Researcher: One loop of this target carries an exposed tyrosine, a broad aromatic ring with a polar tip, and a two-helix minibinder is docked against it. The target is the RNase H-like domain of a reverse transcriptase/retrotransposon-derived protein from Oomycota. Here are the sequences we start from.

Target: MFGVDEIPVLGDFVGINGCRVDPAKVEAVTTWPTPQTVSELRSWLGLATYLHKFSKNFASIARPLSALLAKDVPWAWTDECQSAFDGIKTSLIEAPVLALPDFSRPFSVVCDASIQGIGCCLMQEDVSGMNRPVSYQSRQLRAAERNYPVHDLELLAVKYALVKFRIDLLGSKPFVVYTDHASLKYAVK

Starting binder: DDDEKESLIEMLVELMEFIFDMMREIIEEAKKNGNEDDERVRAQLKFLQSLLVRIIKRMQYYNDNN

Folding the sequences together gives this model.
Amino acid sequence: MFGVDEIPVLGDFVGINGCRVDPAKVEAVTTWPTPQTVSELRSWLGLATYLHKFSKNFASIARPLSALLAKDVPWAWTDECQSAFDGIKTSLIEAPVLALPDFSRPFSVVCDASIQGIGCCLMQEDVSGMNRPVSYQSRQLRAAERNYPVHDLELLAVKYALVKFRIDLLGSKPFVVYTDHASLKYAVK
Amino acid sequence: DDDEKESLIEMLVELMEFIFDMMREIIEEAKKNGNEDDERVRAQLKFLQSLLVRIIKRMQYYNDNN
Repeated sequence: MFGVDEIPVLGDFVGINGCRVDPAKVEAVTTWPTPQTVSELRSWLGLATYLHKFSKNFASIARPLSALLAKDVPWAWTDECQSAFDGIKTSLIEAPVLALPDFSRPFSVVCDASIQGIGCCLMQEDVSGMNRPVSYQSRQLRAAERNYPVHDLELLAVKYALVKFRIDLLGSKPFVVYTDHASLKYAVK
Repeated sequence: DDDEKESLIEMLVELMEFIFDMMREIIEEAKKNGNEDDERVRAQLKFLQSLLVRIIKRMQYYNDNN
């Protein structure tokens, strides 16, 4: 029994309905003024990145900001930067309560890929049969990966998901992976 | 270009190796628990095997279409 609905565990809030982002950290991220320097952006983005498991497609949304932090890039806060900054705030405000993993039940993984990046979500059905996210992972594409055919980019996303969720997937129960079979059909031809 | 193709084939090989490692762990755990005939264990292994077949076909395509 918790004195409040949830308690902090390793920087997350855990309760009977799952795990949600620490509201103090969300408030800090969302009330942060628009960065005016590389140093301010790095500080803000560091905090936001810590919360990435709650944010679908975090890496893709963050791309214009990550690009601004690259070596020898002049500081220029573009409309794309502002949209990314606001988009990350919105993603964390709207973040779902993540299901706590239940290793007595099967997991599933949903993968996606685009020219913006690759992402995946570890999923599990709750007791009512509703499929709920457990964790999001995403990253930007490397230079060599940007021109992969779609089918191989989807396999890259599968590889990324298996690596990131290996422990959860190899727990005490067998898992199920959901992939885009249509894309793999074209690859076979 | 050649760097992109080399990167892609390396990714496919790494994925295949990772899947083999996962299958090995699943089999070892099933033997330890006496669960080798469990339908979920077999379904999990069958899925990973089908993924390996798809990866091998992608690698063959690239080897055949230099």

How does the starting binder sit?

Modeller: The tyrosine is the target's Y148. In the binder's helix 1, S7 and L8 hydrogen-bond to it, and L8 and M11 rest against it. Further along that helix, E14 pairs with the target's K159, F18 and M22 cover a greasy stretch around L162, and E25 pairs with R166. Helix 2 brings R58 and Y62 to the target's D152, and R40, Q44 and F47 to the strand and loop around P174, F175 and V177. All of this, structures and binding effects alike, is computed, so experiments could tell a different story.

Researcher: The starting binder is the incumbent, then. Consider E4D with F18A, both on helix 1. Does the pair raise, lower or preserve binding?

Modeller: It lowers it, by prediction, so the incumbent stays. E4 hydrogen-bonds to the target's N147 and touches A144, while F18 covers L162, V163 and R166. The model settles on no reliable pose for the candidate, so the new contacts can't be read. Both edits shorten a side chain, and lost reach is a plausible reason, but the two aren't separated.

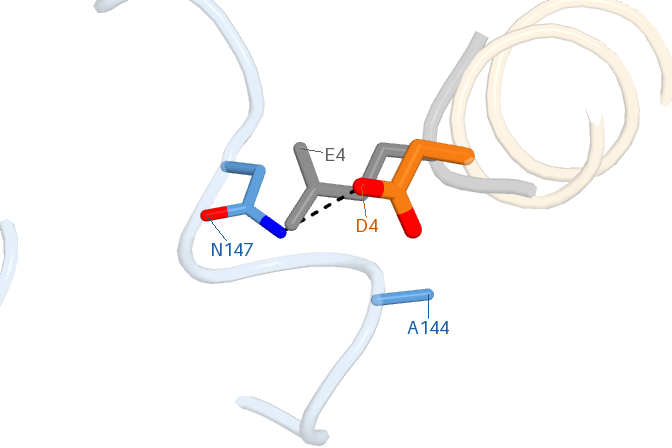
Close-up of E4D, with the old side chain in gray, the new one in orange, and the target's A144 and N147 in blue. Dashes in these pictures mark polar contacts in a single prediction; the description keeps to bonds found in a majority of the models.

Researcher: Would L8I be a step backward for this binder?

Modeller: No, a step forward: binding is predicted to be better, and L8I is carried into the new incumbent. I8 still rests against the target's Y148 and D152, as L8 did. The hydrogen bond from the residue's backbone to Y148 is no longer seen, and neighbouring E4 loses its touch on A144. Those contacts don't explain the gain. They show only that a greasy side chain of the same size still fits here.

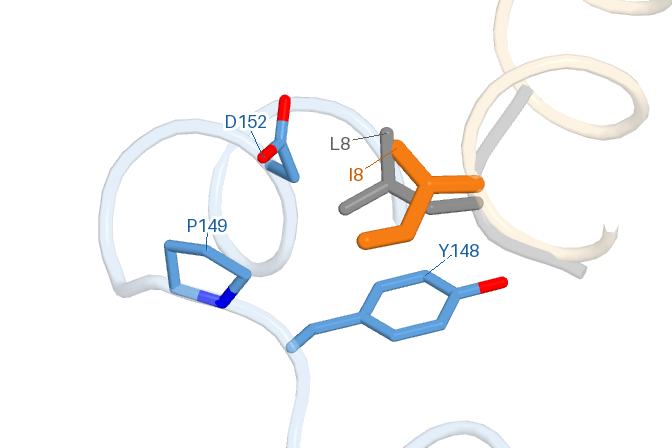
Close-up of L8I beside the target's Y148, P149 and D152.

Researcher: Verdict on I8F, M22D, Q44T and S50F together?

Modeller: Detrimental, and by a wide margin in the predictions. The incumbent stays. Before the edits, I8 sits on the target's Y148 and D152, M22 on L162, L170 and F175, and Q44 on P174 and F175, while S50 has no steady partner. Again no trustworthy pose emerges. M22D is an easy suspect, since it puts a charge where the target is greasy, but four edits arrive at once and none can be blamed alone.

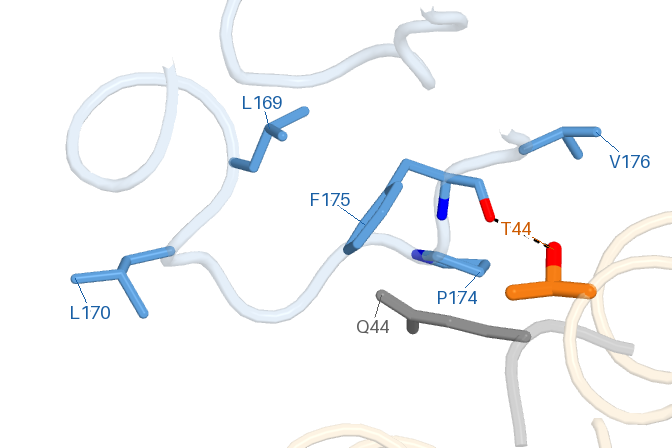
Close-up of Q44T near the target's L169, L170, P174, F175 and V176.

Researcher: Report the expected binding outcome of E4Y, E14R, E25K and Y62W relative to the incumbent.

Modeller: Likely impaired, and heavily, so nothing is carried forward. The incumbent's E14 and E25 form salt bridges with the target's K159 and R166. R14 only grazes K159, and K25 faces R166 with the same charge. Y4 loses E4's hydrogen bond to N147. W62 keeps the one to D152 but now leans on P149, and the whole pose shifts. Placing positive charges against a positive patch is the likeliest reason, though the edits aren't tested apart.

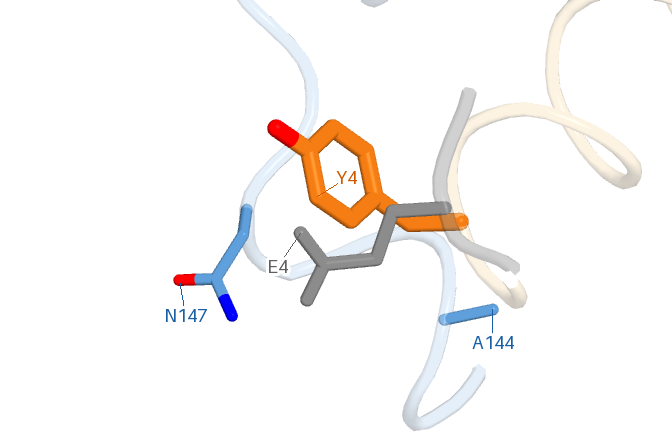
Close-up of E4Y beside the target's A144 and N147.

Researcher: I'm worried E25Q, I26T, F47K and Y62H might wreck binding. Should I be?

Modeller: Yes, binding is predicted to worsen, and the incumbent holds. Q25 gives up the salt bridge to the target's R166, and T26 no longer reaches L170. K47 trades F47's greasy contacts with V177 and V188 for a salt bridge with D180. H62 keeps Y62's contacts with D152. The pose shifts too, and M22 and R40 each lose a contact. One new salt bridge apparently doesn't repay those losses, though the share of each edit is unknown.

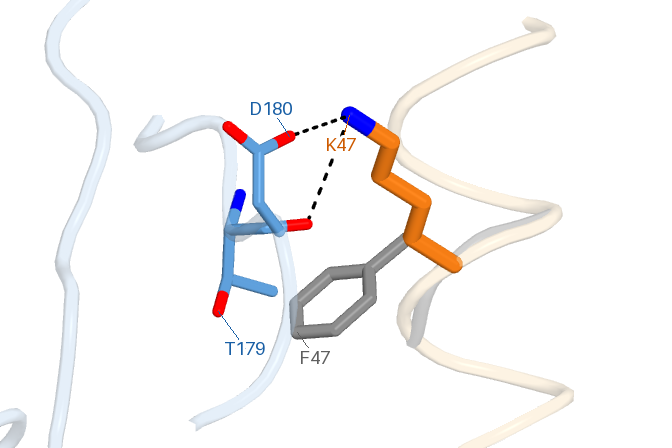
Close-up of F47K near the target's T179 and D180, with the old binder laid onto the new pose.

Researcher: Relative to the incumbent, would R58K, on helix 2, be expected to raise or lower binding?

Modeller: Lower it, most likely, and by a lot. The incumbent keeps R58, which forms a salt bridge with the target's D152 and lies against H151. The model finds no dependable pose with K58. This edit stands alone, so the predicted loss belongs to it. Lysine keeps the positive charge but lacks arginine's broad, flat head, which suggests that charge alone isn't enough here.

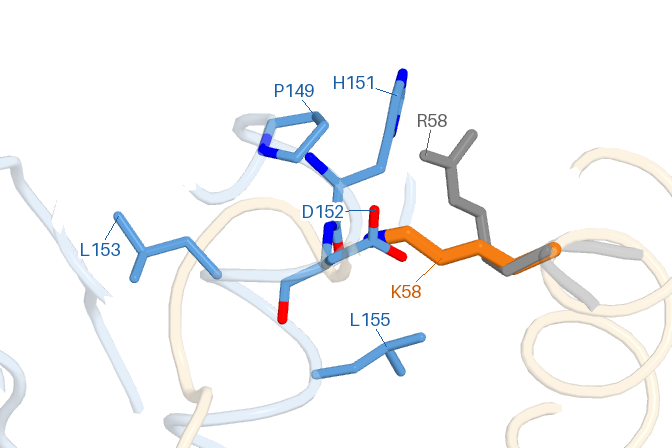
Close-up of R58K near the target's P149, H151, D152, L153 and L155, with the variant laid onto the earlier design's pose.

Researcher: Consider K57R, right next door. Does it raise, lower or preserve binding?

Modeller: It preserves it, as far as the predictions can tell, and the incumbent stays unchanged. Neither K57 nor R57 has a steady contact with the target. A swap between two positive side chains that touch nothing would be expected to matter little.

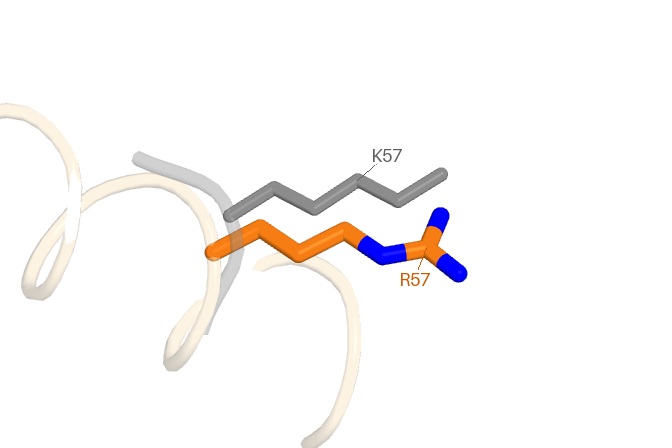
Close-up of K57R, with no target residue close enough to be drawn.

Researcher: Would E4Y plus I8R be a step backward?

Modeller: Yes, binding is predicted to be far worse, and the incumbent stands. Y4 touches the target's A144 and N147 but loses E4's hydrogen bond to N147. R8 still lies against Y148, yet it swaps I8's contact with D152 for one with P149, and no salt bridge to D152 appears. A long charged side chain probably suits this spot less well than a compact greasy one, but E4Y may share the blame.

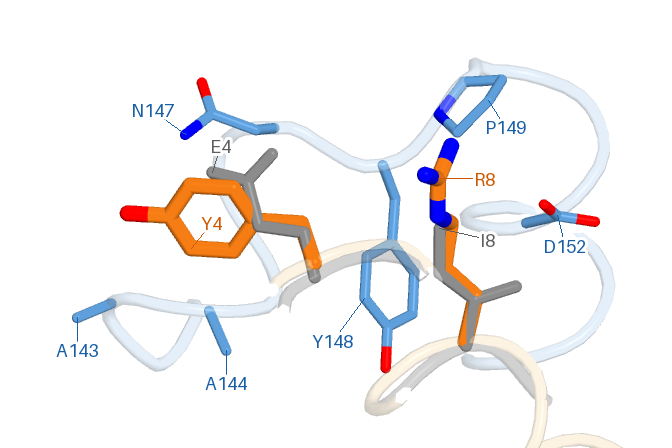
Close-up of I8R and E4Y near the target's A143, A144, N147, Y148, P149 and D152.

Researcher: Verdict on D3A with F47T?

Modeller: Beneficial, by prediction, and both edits enter the new incumbent. Position 3 has no steady contact before or after. At position 47, phenylalanine's contacts with the target's V177 and V188 give way to threonine, whose side chain hydrogen-bonds to the backbone of F175 and also rests on that residue. Nearby, Q44 gains a hydrogen bond to the backbone of L169. A small polar side chain may suit this strand because it can bond to the backbone, but D3A isn't ruled out as a contributor.

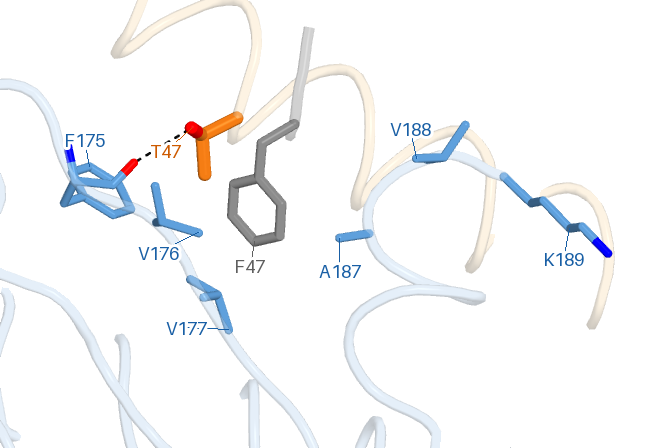
Close-up of F47T near the target's F175, V176, V177, A187, V188 and K189.

Researcher: Report the expected outcome of F18L, R40D, Q44N and I55V relative to this incumbent.

Modeller: Likely improved, and all four edits are carried forward. R40 sits near the target's K173 with a matching charge, whereas D40 forms a salt bridge with it and still touches P174. N44 keeps a side-chain hydrogen bond to the backbone of K173 and trades the one to L169 for one to F175. L18 holds L162 but drops V163 and R166, and V55 has a weaker touch on L155 than I55. Turning a repulsion into an attraction at position 40 is the most natural reason, though the group isn't split up.

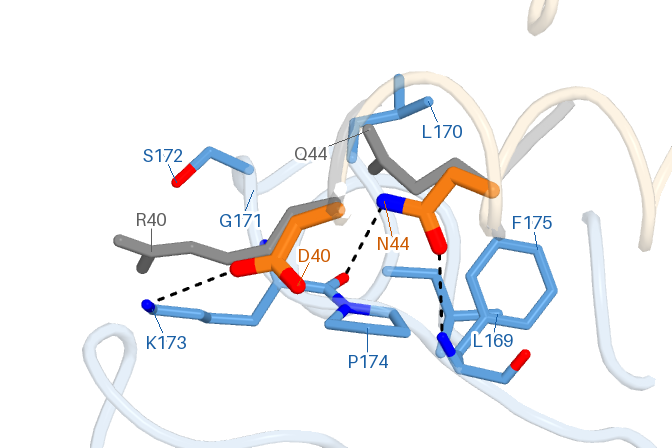
Close-up of Q44N and R40D near the target's L169, L170, G171, S172, K173, P174 and F175.

Researcher: I'm worried I8F, E25W, N44G and Y62W might wreck binding. Should I be?

Modeller: Yes, the predictions put this candidate far behind, and the incumbent stays. F8 keeps I8's contacts with the target's Y148 and D152. W25 still touches L170 but has no salt bridge to R166. G44 loses both backbone hydrogen bonds and has only a faint contact with P174, and W62 loses Y62's hold on D152. The likely cause is the combined loss of polar contacts, with no single edit singled out.

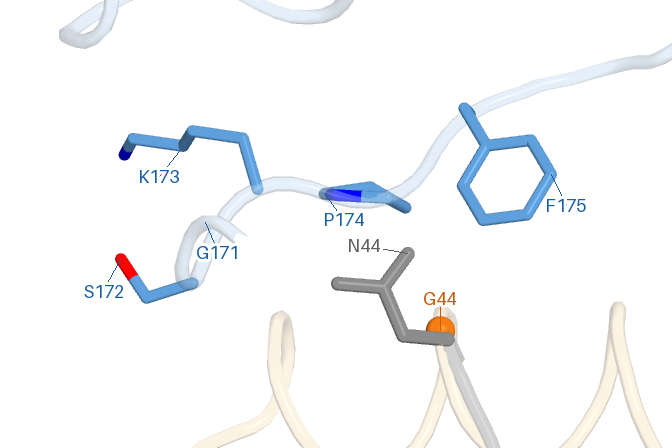
Close-up of N44G near the target's G171, S172, K173, P174 and F175.

Researcher: Relative to the incumbent, would I19V, M22L, E25D and L51F be expected to raise or lower binding?

Modeller: Lower it, most likely, and sharply, so the incumbent is kept. V19 grazes the target's L162 just as I19 does. L22 loses M22's contacts with L162 and R166 but gains F175. D25 keeps both the salt bridge to R166 and the contact with L170, and F51 adds L155 to V158. Elsewhere, T47 loses its hydrogen bond to F175. These mixed changes don't really account for so large a predicted drop.

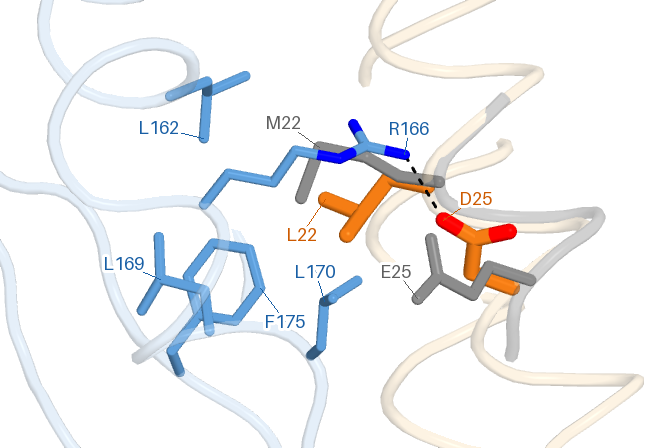
Close-up of M22L and E25D near the target's L162, R166, L169, L170 and F175.

Researcher: Consider L15F. Does it raise, lower or preserve binding?

Modeller: It preserves it, by prediction, and the incumbent keeps L15. F15 touches the target's L155 and K159 as leucine does, and its larger ring also reaches V158 and L162. Meanwhile M11 loses L155, and N44 loses P174 and one hydrogen bond to K173. Gains and losses may simply cancel.

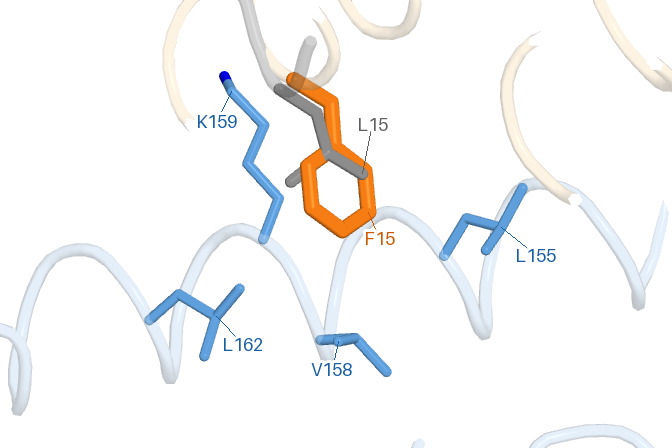
Close-up of L15F beside the target's L155, V158, K159 and L162.

Researcher: Would L15F with K46G be a step backward?

Modeller: No, more like standing still in the predictions, so the incumbent is unchanged. F15 makes the same wider set of contacts. K46 has no steady partner, and G46 only brushes the target's Y186 and V188. T47 and S50 pick up Y186, while N44 again loses P174. The extra contacts don't translate into a predicted gain, and nothing in them shows why.

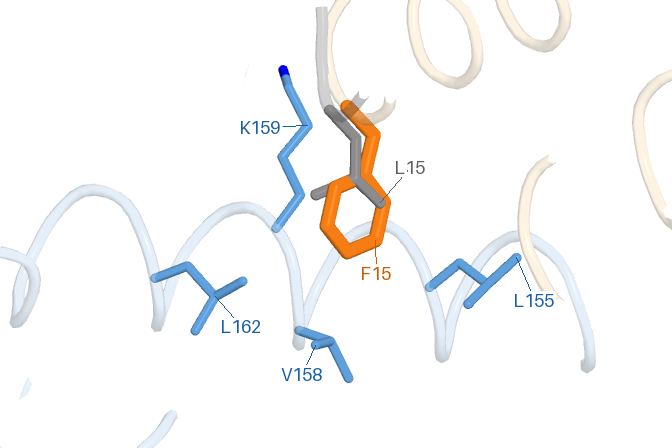
Close-up of L15F, from the candidate that also carries K46G, beside the target's L155, V158, K159 and L162.

Researcher: Verdict on M11G with Y62H?

Modeller: Detrimental, by prediction, and the incumbent stays. M11 covers the target's Y148, D152, L155 and L156, and G11 has only a slight touch on K159. H62 keeps both the hydrogen bond and the contact with D152. Removing a whole greasy side chain is the more visible loss, but Y62H isn't cleared.

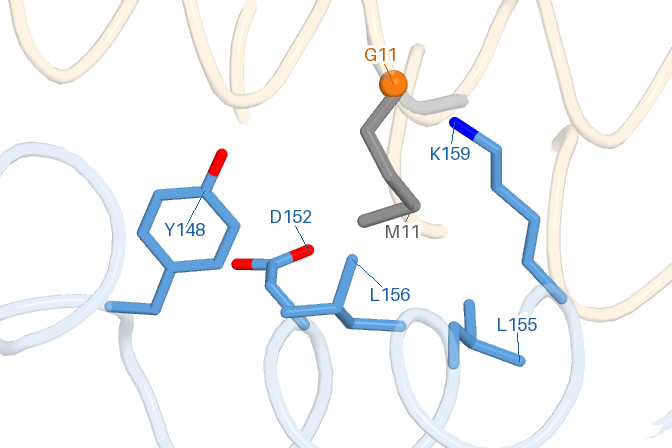
Close-up of M11G near the target's Y148, D152, L155, L156 and K159.

Researcher: Report the expected outcome of N44A relative to the incumbent.

Modeller: Likely comparable, so the incumbent keeps N44. Alanine loses the hydrogen bonds to the backbone of the target's K173 and F175 and the contact with P174, but still rests on F175. L18 gains V163. Since this edit is alone, those hydrogen bonds seem to add little to predicted binding.

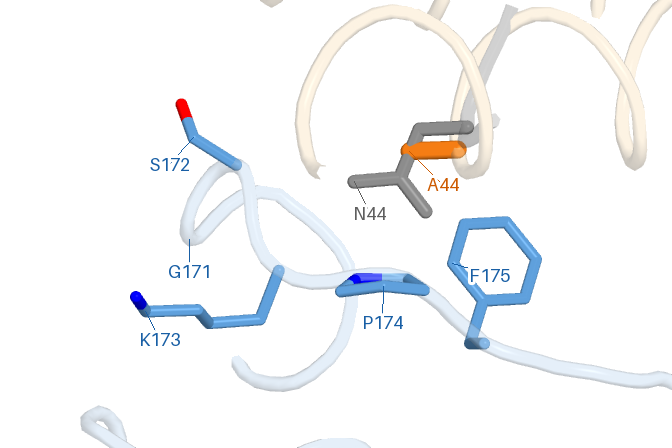
Close-up of N44A near the target's G171, S172, K173, P174 and F175.

Researcher: Which candidate is best overall, and what does this target want from a binder?

Modeller: The best is the last incumbent, which carries D3A, L8I, F18L, R40D, Q44N, F47T and I55V. It is predicted to bind far better than the starting binder.

Final binder: DDAEKESIIEMLVELMELIFDMMREIIEEAKKNGNEDDEDVRANLKTLQSLLVRVIKRMQYYNDNN

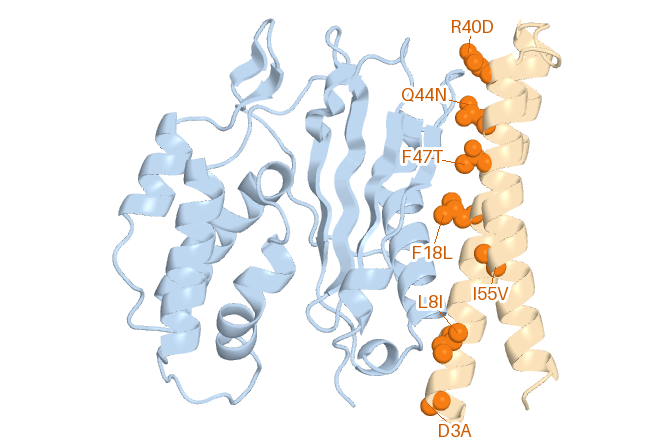
The whole final complex, with the target in pale blue, the binder in pale orange, and the side chains that differ from the start as orange spheres.

Modeller: The predictions favor a greasy ridge on helix 1 against the target's Y148, L155, L162 and L170. Isoleucine at position 8 is predicted to beat leucine in a direct comparison, while phenylalanine and arginine there appear only in losing groups. Methionine at 11 and 22 is worth keeping, though its replacements were never tested alone. Position 15 accepts leucine or phenylalanine.

Around that ridge, charge should complement the target: glutamate at 14 for K159, glutamate at 25 for R166, and aspartate at 40 for K173. Avoid positive side chains at those places, a caution that rests on grouped edits. Even aspartate at 25, which keeps the salt bridge, sits in a losing group.

The clearest single requirement is arginine at 58, facing D152 and H151, because even lysine is predicted to cost a lot. Tyrosine at 62 also serves D152, and no replacement has been shown to be safe by itself. Along the F175 strand, threonine at 47 looks favorable, with some doubt because D3A came with it, and position 44 tolerates asparagine or alanine. Position 57 touches nothing, and swapping lysine for arginine there changes little.